A phenylalanine on one helix of FliS, the bacterial flagellar secretion chaperone, lay at the heart of this site, ringed by the heavy-chain loops of an antibody Fv. Every structure and binding effect I describe was predicted by computation, and none was measured at the bench.

The FliS target had this sequence: MYTNKSKNLQKYKLTEESSFIVKDKSAVISAILIELKRSMNIVVEKIESTKEWKPSDEDIKLKNTHFTKALTAIYSLQVSLNFDEGGNIALKLFQLYEYCRQQLIKGYSKKVVSGIKKAVEAIVSISEAWQIGVKNAKTA

The starting antibody had these chains: VH: QVQLVQSGAEVKKPGASVKVSCKAFGYSFIRQYMHWVRQAPGQGLEWVGWILPVLNKTNYAQKFQGRVTMTRDTSISTAYMELSRLRSDDTAVYYCARGRPGYLIFDIWGQGTMVTVSS VL: DIQMTQSPSSVSASVGDRVTIACRASESVDLFLNWYQQRPGKAPQLLIYATDNLESGVPSRFSGSGSGTDFTLTINSLQPEDFATYYCQQSVEVPYTFGGGTKLEIK

A model of the two together, with the target as the first chain:
Amino acid sequence: MYTNKSKNLQKYKLTEESSFIVKDKSAVISAILIELKRSMNIVVEKIESTKEWKPSDEDIKLKNTHFTKALTAIYSLQVSLNFDEGGNIALKLFQLYEYCRQQLIKGYSKKVVSGIKKAVEAIVSISEAWQIGVKNAKTA
Amino acid sequence: QVQLVQSGAEVKKPGASVKVSCKAFGYSFIRQYMHWVRQAPGQGLEWVGWILPVLNKTNYAQKFQGRVTMTRDTSISTAYMELSRLRSDDTAVYYCARGRPGYLIFDIWGQGTMVTVSS
Amino acid sequence: DIQMTQSPSSVSASVGDRVTIACRASESVDLFLNWYQQRPGKAPQLLIYATDNLESGVPSRFSGSGSGTDFTLTINSLQPEDFATYYCQQSVEVPYTFGGGTKLEIK
Repeated sequence: MYTNKSKNLQKYKLTEESSFIVKDKSAVISAILIELKRSMNIVVEKIESTKEWKPSDEDIKLKNTHFTKALTAIYSLQVSLNFDEGGNIALKLFQLYEYCRQQLIKGYSKKVVSGIKKAVEAIVSISEAWQIGVKNAKTA
Repeated sequence: QVQLVQSGAEVKKPGASVKVSCKAFGYSFIRQYMHWVRQAPGQGLEWVGWILPVLNKTNYAQKFQGRVTMTRDTSISTAYMELSRLRSDDTAVYYCARGRPGYLIFDIWGQGTMVTVSS
Repeated sequence: DIQMTQSPSSVSASVGDRVTIACRASESVDLFLNWYQQRPGKAPQLLIYATDNLESGVPSRFSGSGSGTDFTLTINSLQPEDFATYYCQQSVEVPYTFGGGTKLEIK
């Protein structure tokens, strides 16, 4: 599922389908992926730190805030996929984001980070491939 | 506006099958889960299963495994639930409900389809 | 499967009263507990999601609280339109199970 970076990049190149709006969408997708990565990492960190005796209110609030941000980001990424142009790659990306959502919910509720960490690795790969594609589209 | 419109009431004999439809309006049908929930007369709510239209992937409660089939037609934004080998205790109102991906909440419900199974 | 237990199964109250409905999960559902309102003859409607978030259009007299296994729906200053059946539901894992319902009737 995660091994098709070049195909994923092509399907995420929404900028190739339209004018100025495509450029703005590309930057928005990049920002969402970066925020998702950051928020999932914060959730992982705060799950581990709030297992301790008397965790701080601030850590609990950060965990909950970034959990919500991560869920919102995943939703935004899934809504942004173009199945008419993206075909099988868009479907696989949707499934990957769904995997991330399920791992995030399960890890948050069961206080287990291993699935969330795997989801972060997948998002990192997508984010890097996306940024390479955006640079290539701008220089083309 | 967002809404779900279901097919009309059905009366069936034990052993028959029923197929209920749910047409979606006003949102991206393929990107969101469609759930089916039933309610026997005077009883509570029971989850039957979901379909994710974009992947044509389904998940059924164990109680219904082998008797329920959920399908969809993406060209007309319609989901279907077929329940076979009907029994009198399958008499219920069957609801479709949209599952919002972020929280898996049932934020939009169809009006319900009464299925009556009687000999 | 995660079993959801609501109490009480029914309650009689007057307009203006404060009512509390409890929901208990057989194992932790953390914050993934939702509340639905069902008026007689109507489909359920989402009221509260993720423990304490009011769905758009839901009056502020409704509130949710809890975490883990024990959750509460509170209705302050009951109005005539609040007489309905209320269901909790967990959304952590399939099968997505509902509580047995709490019927709120006018006294």

Numbering runs sequentially along each chain, without an antibody scheme. That phenylalanine was target F94, and heavy-chain R31, L52, V54 and L55 gathered around it. Elsewhere, heavy-chain Y33 hydrogen-bonded to target E98, and light-chain F32 rested against target F67 and Y108. Each variant was compared with the current lead, initially this design.

The first variant combined heavy-chain V to T at position 54 with G to R at position 102, and predicted affinity went down. V54 had nestled against target F83 and F94, while G102 only grazed target L71, R101 and I105. Added polarity or bulk may have hurt, but no reliable pose emerged, and neither swap could be singled out.

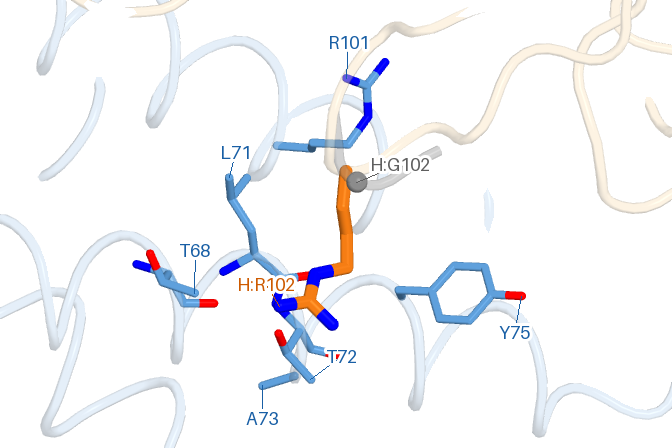
Heavy-chain G to R at position 102, overlaid on the earlier pose near target L71, Y75 and R101, with the old residue gray, the new orange and the target blue. The close-ups each come from a single predicted structure, whose polar contacts are dashed; a bond that most other predictions lack is treated as absent in the text.

Heavy-chain R to F at position 31 was predicted to destabilize the complex. This CDR-H1 arginine had hydrogen-bonded to the backbone of target Q78 and L81 while lying against V79, F83 and F94. The variant's pose was uncertain, but a phenyl ring could not have supplied those bonds.

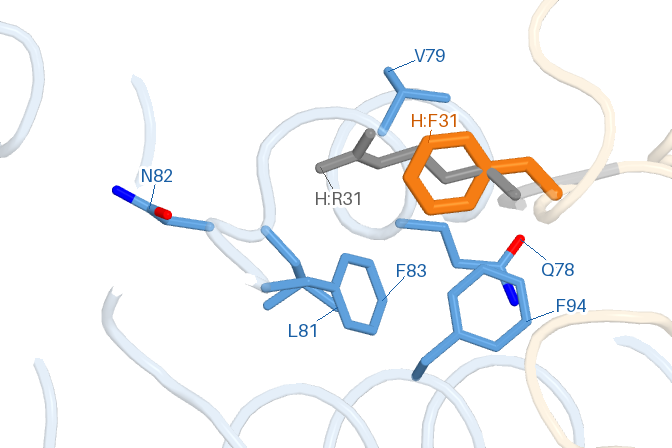
Heavy-chain R to F at position 31, with target Q78, L81 and F83.

Taken on its own, heavy-chain V to W at position 54 appeared to disfavor modelled binding. The compact valine in CDR-H2 had fitted against target F83 and F94. Tryptophan could not be placed with confidence, and was perhaps too large for that spot.

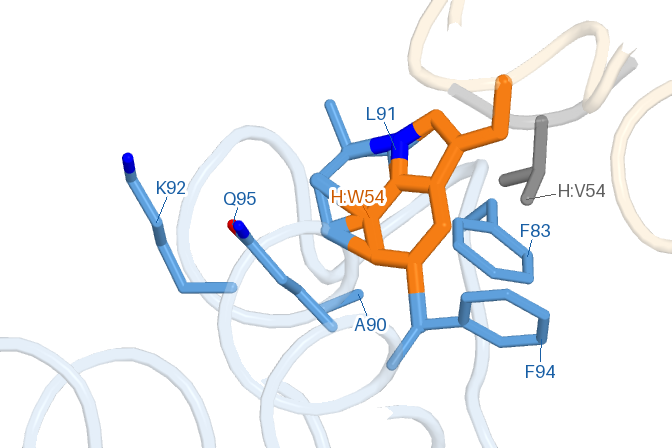
Heavy-chain V to W at position 54, with target F83, L91 and F94.

With heavy-chain R to S at position 31 and L to G at position 52, predicted affinity was lower than the current lead's. The swaps removed the arginine's backbone bonding and the leucine that had touched target F94. Either loss could have mattered, and the new geometry remained unresolved.

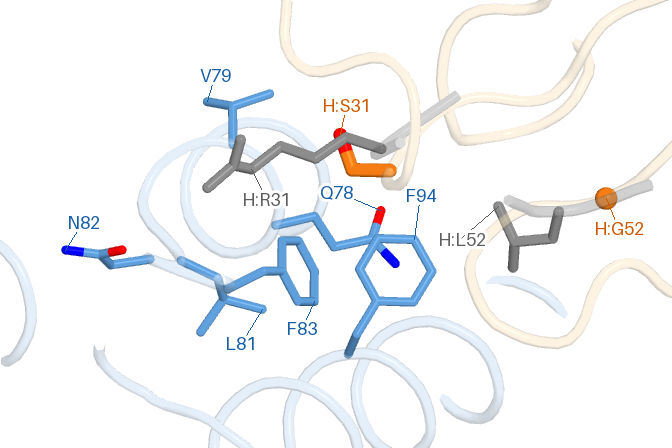
Heavy-chain R to S at position 31 and L to G at position 52, with target Q78, L81 and F94.

In silico, light-chain V to Q at position 92 lowered affinity. This CDR-L3 valine had only brushed target S109, and the variant gave no dependable pose, so the contacts did not explain the result.

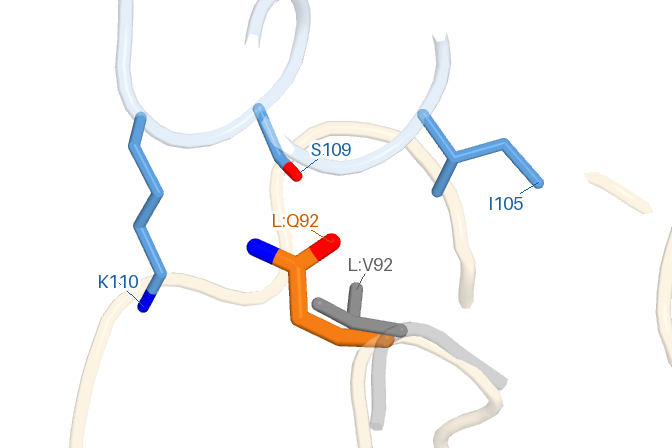
Light-chain V to Q at position 92, overlaid on the earlier pose near target I105, S109 and K110.

The binder bearing heavy-chain R to Q at position 31 was predicted to engage FliS less tightly than the current lead. Glutamine can donate hydrogen bonds, but it is shorter and uncharged, and its placement was unclear. Taken with phenylalanine and serine, it suggested that the backbone of target Q78 and L81 suited arginine's reach and charge.

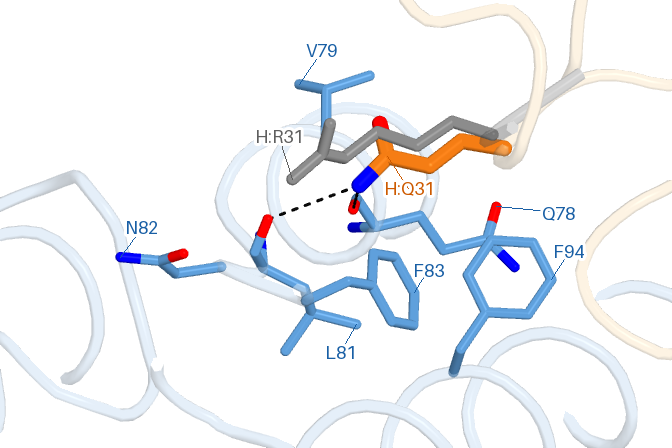
Heavy-chain R to Q at position 31, with target Q78, L81 and F94.

Heavy-chain G to P at position 102 sent predicted affinity sharply up. The pose shifted, and where glycine had scarcely met the target, proline pressed against its L71. The ring added nonpolar surface and may also have stiffened CDR-H3 in a useful shape. This variant became the current lead.

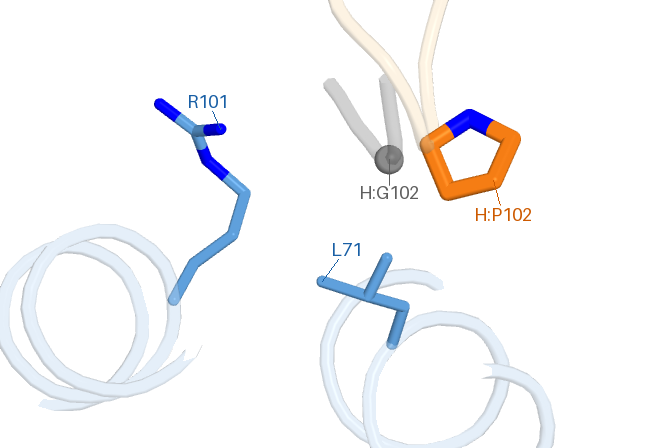
Heavy-chain G to P at position 102, with target L71 and R101.

Heavy-chain P to L at position 101 was predicted to stabilize the complex. Proline had touched target Y75, and leucine kept that contact while also reaching target R101. As the pose moved again, heavy-chain P102 gained packing against target Y75 and a backbone hydrogen bond to target R101. The benefit probably came from both a longer side chain and a reseated loop, and the swap was carried forward.

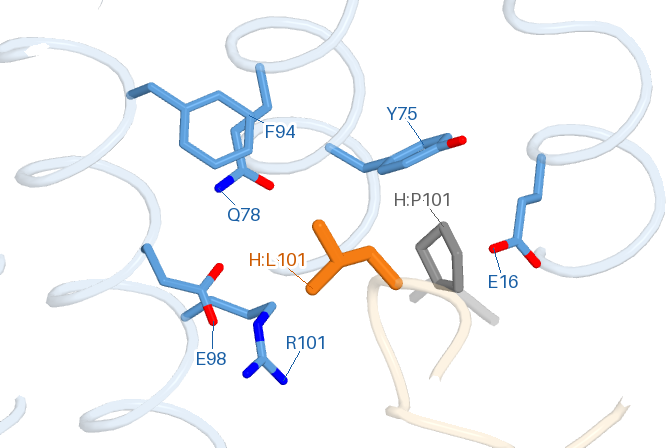
Heavy-chain P to L at position 101, with the old binder overlaid on the new pose near target Y75 and R101.

By itself, light-chain D to R at position 30 appeared roughly neutral for computed binding. The CDR-L1 aspartate had formed a salt bridge with target K5. In a shifted pose, arginine lost that bridge and approached the like charge of target K63, yet still lay against Y108 and S109. Charge here seemed to matter little, and the current lead stayed.

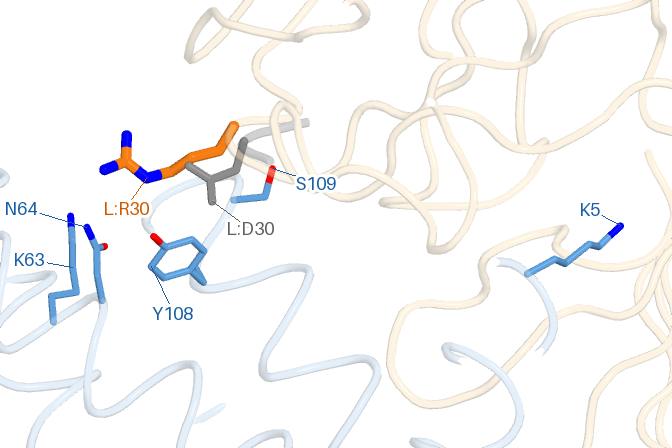
Light-chain D to R at position 30, with target K5, K63, Y108 and S109.

For light-chain E to Q at position 27, predicted affinity was similar to the current lead's. A salt bridge with target K110 faded to a glancing contact. Meanwhile, heavy-chain Q32 gained a hydrogen bond to target Y75, and heavy-chain R31 lost its bond to target Q78. These changes may have balanced out, and the swap was not kept.

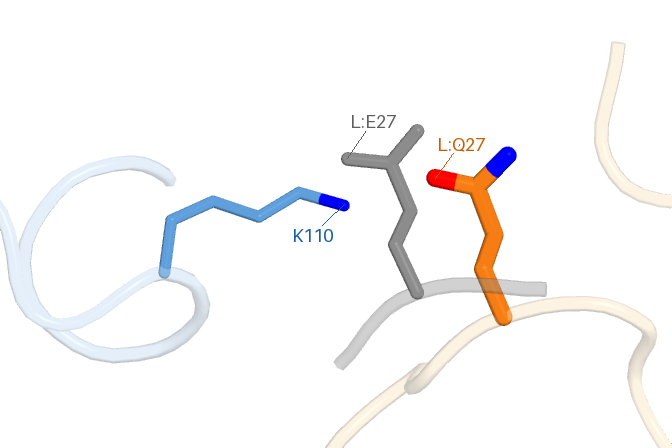
Light-chain E to Q at position 27, with target K110.

In silico, heavy-chain K to R at position 57 together with P to L at position 102 lowered affinity greatly. Arginine barely reached target Q95, where lysine had packed. Leucine met target L71 but lacked proline's contact with Y75 and backbone bond to R101. Heavy-chain L101 took up such a bond and touched target Q78, but stopped packing against target R101. Losing proline's rigidity was a plausible cause, though the pairing left that open.

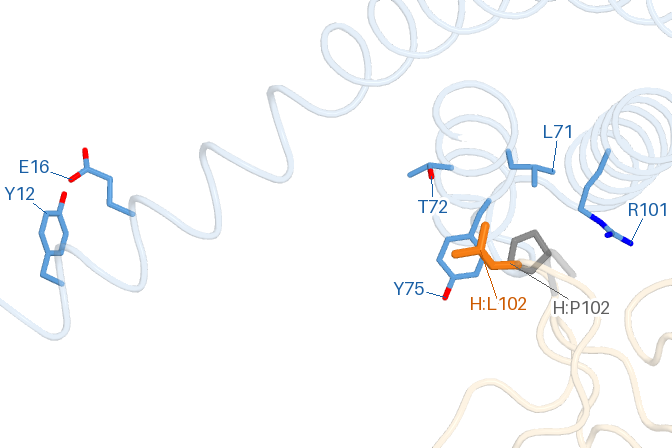
Heavy-chain P to L at position 102, with target L71, Y75 and R101.

The binder bearing heavy-chain K to V at position 57 and Y to N at position 103 was expected to hold FliS less tightly than the current lead. Valine made no lasting contact in place of lysine's with target Q95, and asparagine only skimmed target L9 and L71, where tyrosine had rested. Either shorter side chain could have cost useful packing.

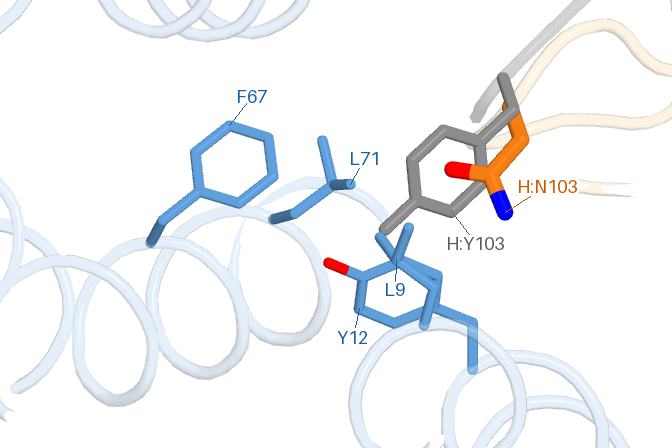
Heavy-chain Y to N at position 103, with target L9 and L71.

With light-chain F to Y at position 32, predicted affinity went down. The ring still met target F67, I105 and Y108 but lost S109, and heavy-chain R31 lost its bond to target Q78. The added hydroxyl was perhaps poorly accommodated in this largely nonpolar patch.

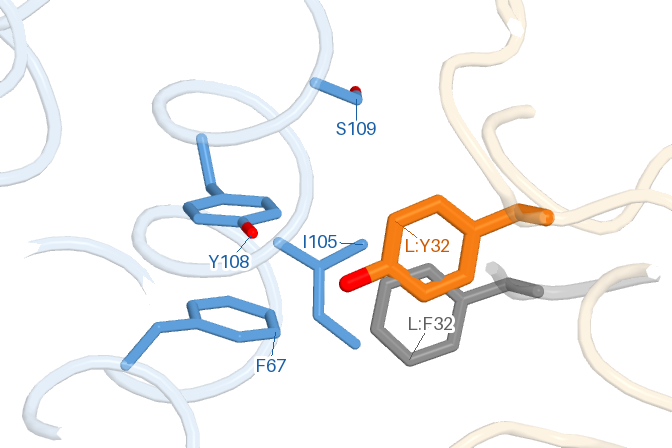
Light-chain F to Y at position 32, with target F67, I105, Y108 and S109.

Heavy-chain Y to R at position 33 was predicted to destabilize the complex severely. Tyrosine had hydrogen-bonded to target E98 and Q102. Arginine made a salt bridge with E98 but sat near the positive target R101, and heavy-chain P102 lost its packing against target Y75. Repulsion and lost contacts apparently outweighed the new bridge, a reminder to check the neighbors of any charged partner.

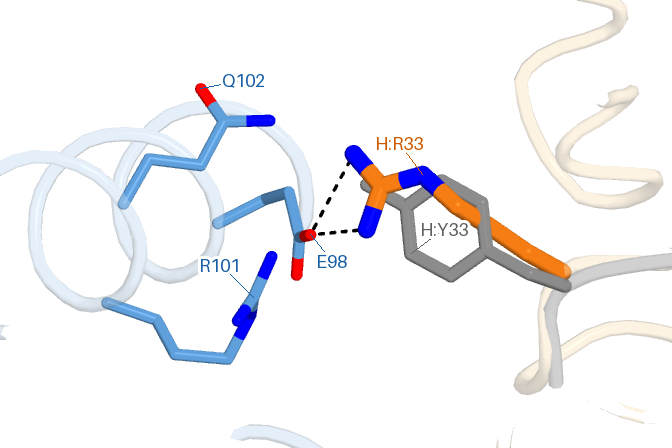
Heavy-chain Y to R at position 33, with target E98, R101 and Q102.

Taken together, heavy-chain V to W at position 54 and P to F at position 102 appeared to disfavor modelled binding strongly. Large aromatics replaced compact residues that had fitted against target F83, F94 and Y75, and no trustworthy pose resulted. The tryptophan had already fared poorly alone, but in a different background, so phenylalanine's share was uncertain.

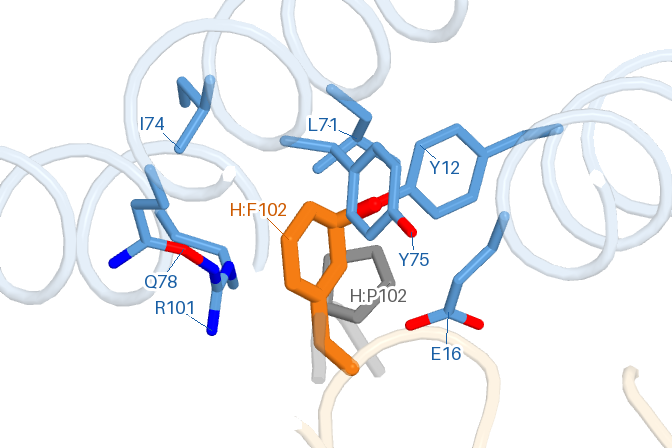
Heavy-chain P to F at position 102, with target L71, Y75 and R101.

For heavy-chain L to D at position 104 with light-chain D to S at position 30, predicted affinity was higher than the current lead's. Aspartate hardly touched target R101, where leucine had packed, and serine kept target S109 while giving up K5 and Y108. The pose shifted, heavy-chain Q32 gained a hydrogen bond to target Y75, and light-chain V92 lost its packing against target S109. An acid near target R101 might have helped, but contacts that were mostly lost explained the gain poorly. Both swaps were carried forward.

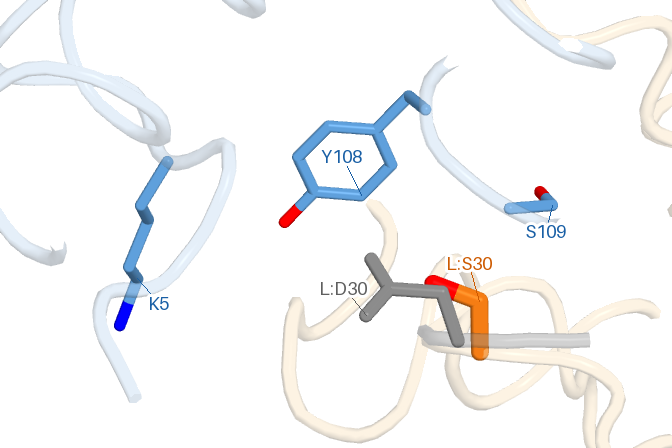
Light-chain D to S at position 30, with target K5, Y108 and S109.

In silico, heavy-chain Y to F at position 103 with light-chain S to D at position 30 lowered affinity. Phenylalanine kept target L71 and added L9, while aspartate restored the bridge to target K5 and the contact with Y108. Those extra contacts did not account for the decline, and neither swap could be blamed alone.

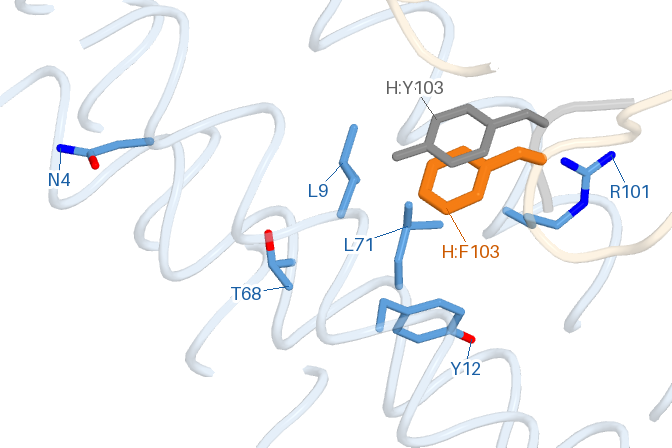
Heavy-chain Y to F at position 103, with target L9, Y12 and L71.

The best design overall therefore carried heavy-chain L101, P102 and D104 with light-chain S30. It ranked far above the start in predicted binding, and its interface was modelled with confidence.

Its chains read: VH: QVQLVQSGAEVKKPGASVKVSCKAFGYSFIRQYMHWVRQAPGQGLEWVGWILPVLNKTNYAQKFQGRVTMTRDTSISTAYMELSRLRSDDTAVYYCARGRLPYDIFDIWGQGTMVTVSS VL: DIQMTQSPSSVSASVGDRVTIACRASESVSLFLNWYQQRPGKAPQLLIYATDNLESGVPSRFSGSGSGTDFTLTINSLQPEDFATYYCQQSVEVPYTFGGGTKLEIK

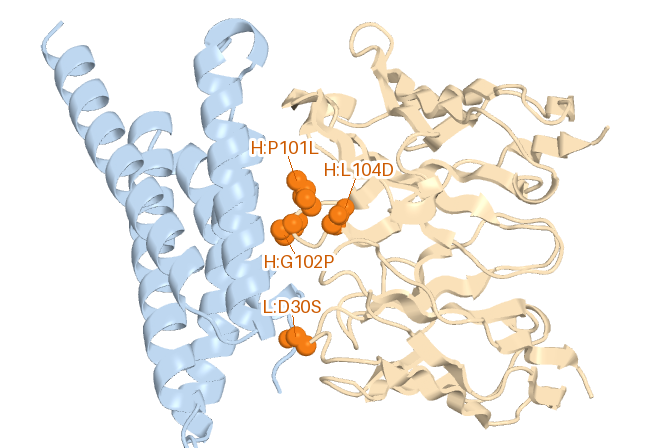
The whole final complex, with FliS pale blue, the antibody pale orange and side chains that differ from the start as orange spheres.

So what did FliS want from a binder? Around target F83 and F94, the predictions favored aliphatic side chains at heavy-chain positions 30, 52, 54 and 55, with arginine at 31 reaching the target backbone. They favored heavy-chain leucine at 101 and proline at 102 against target L71, Y75 and R101, a hydrogen-bonding tyrosine at heavy-chain 33 facing target E98 and Q102, and phenylalanine at light-chain 32. Heavy-chain D104 and light-chain S30 were supported only as a pair.

The predictions argued against replacing heavy-chain R31, crowding heavy-chain position 54, putting a positive charge at heavy-chain 33 or adding a hydroxyl to light-chain F32. Bulky residues at heavy-chain 102 also looked risky, though they always came with another swap. The light-chain salt bridges that were tested seemed dispensable, so well-fitted packing and well-placed hydrogen bonds appeared to count for more than pairing up charges.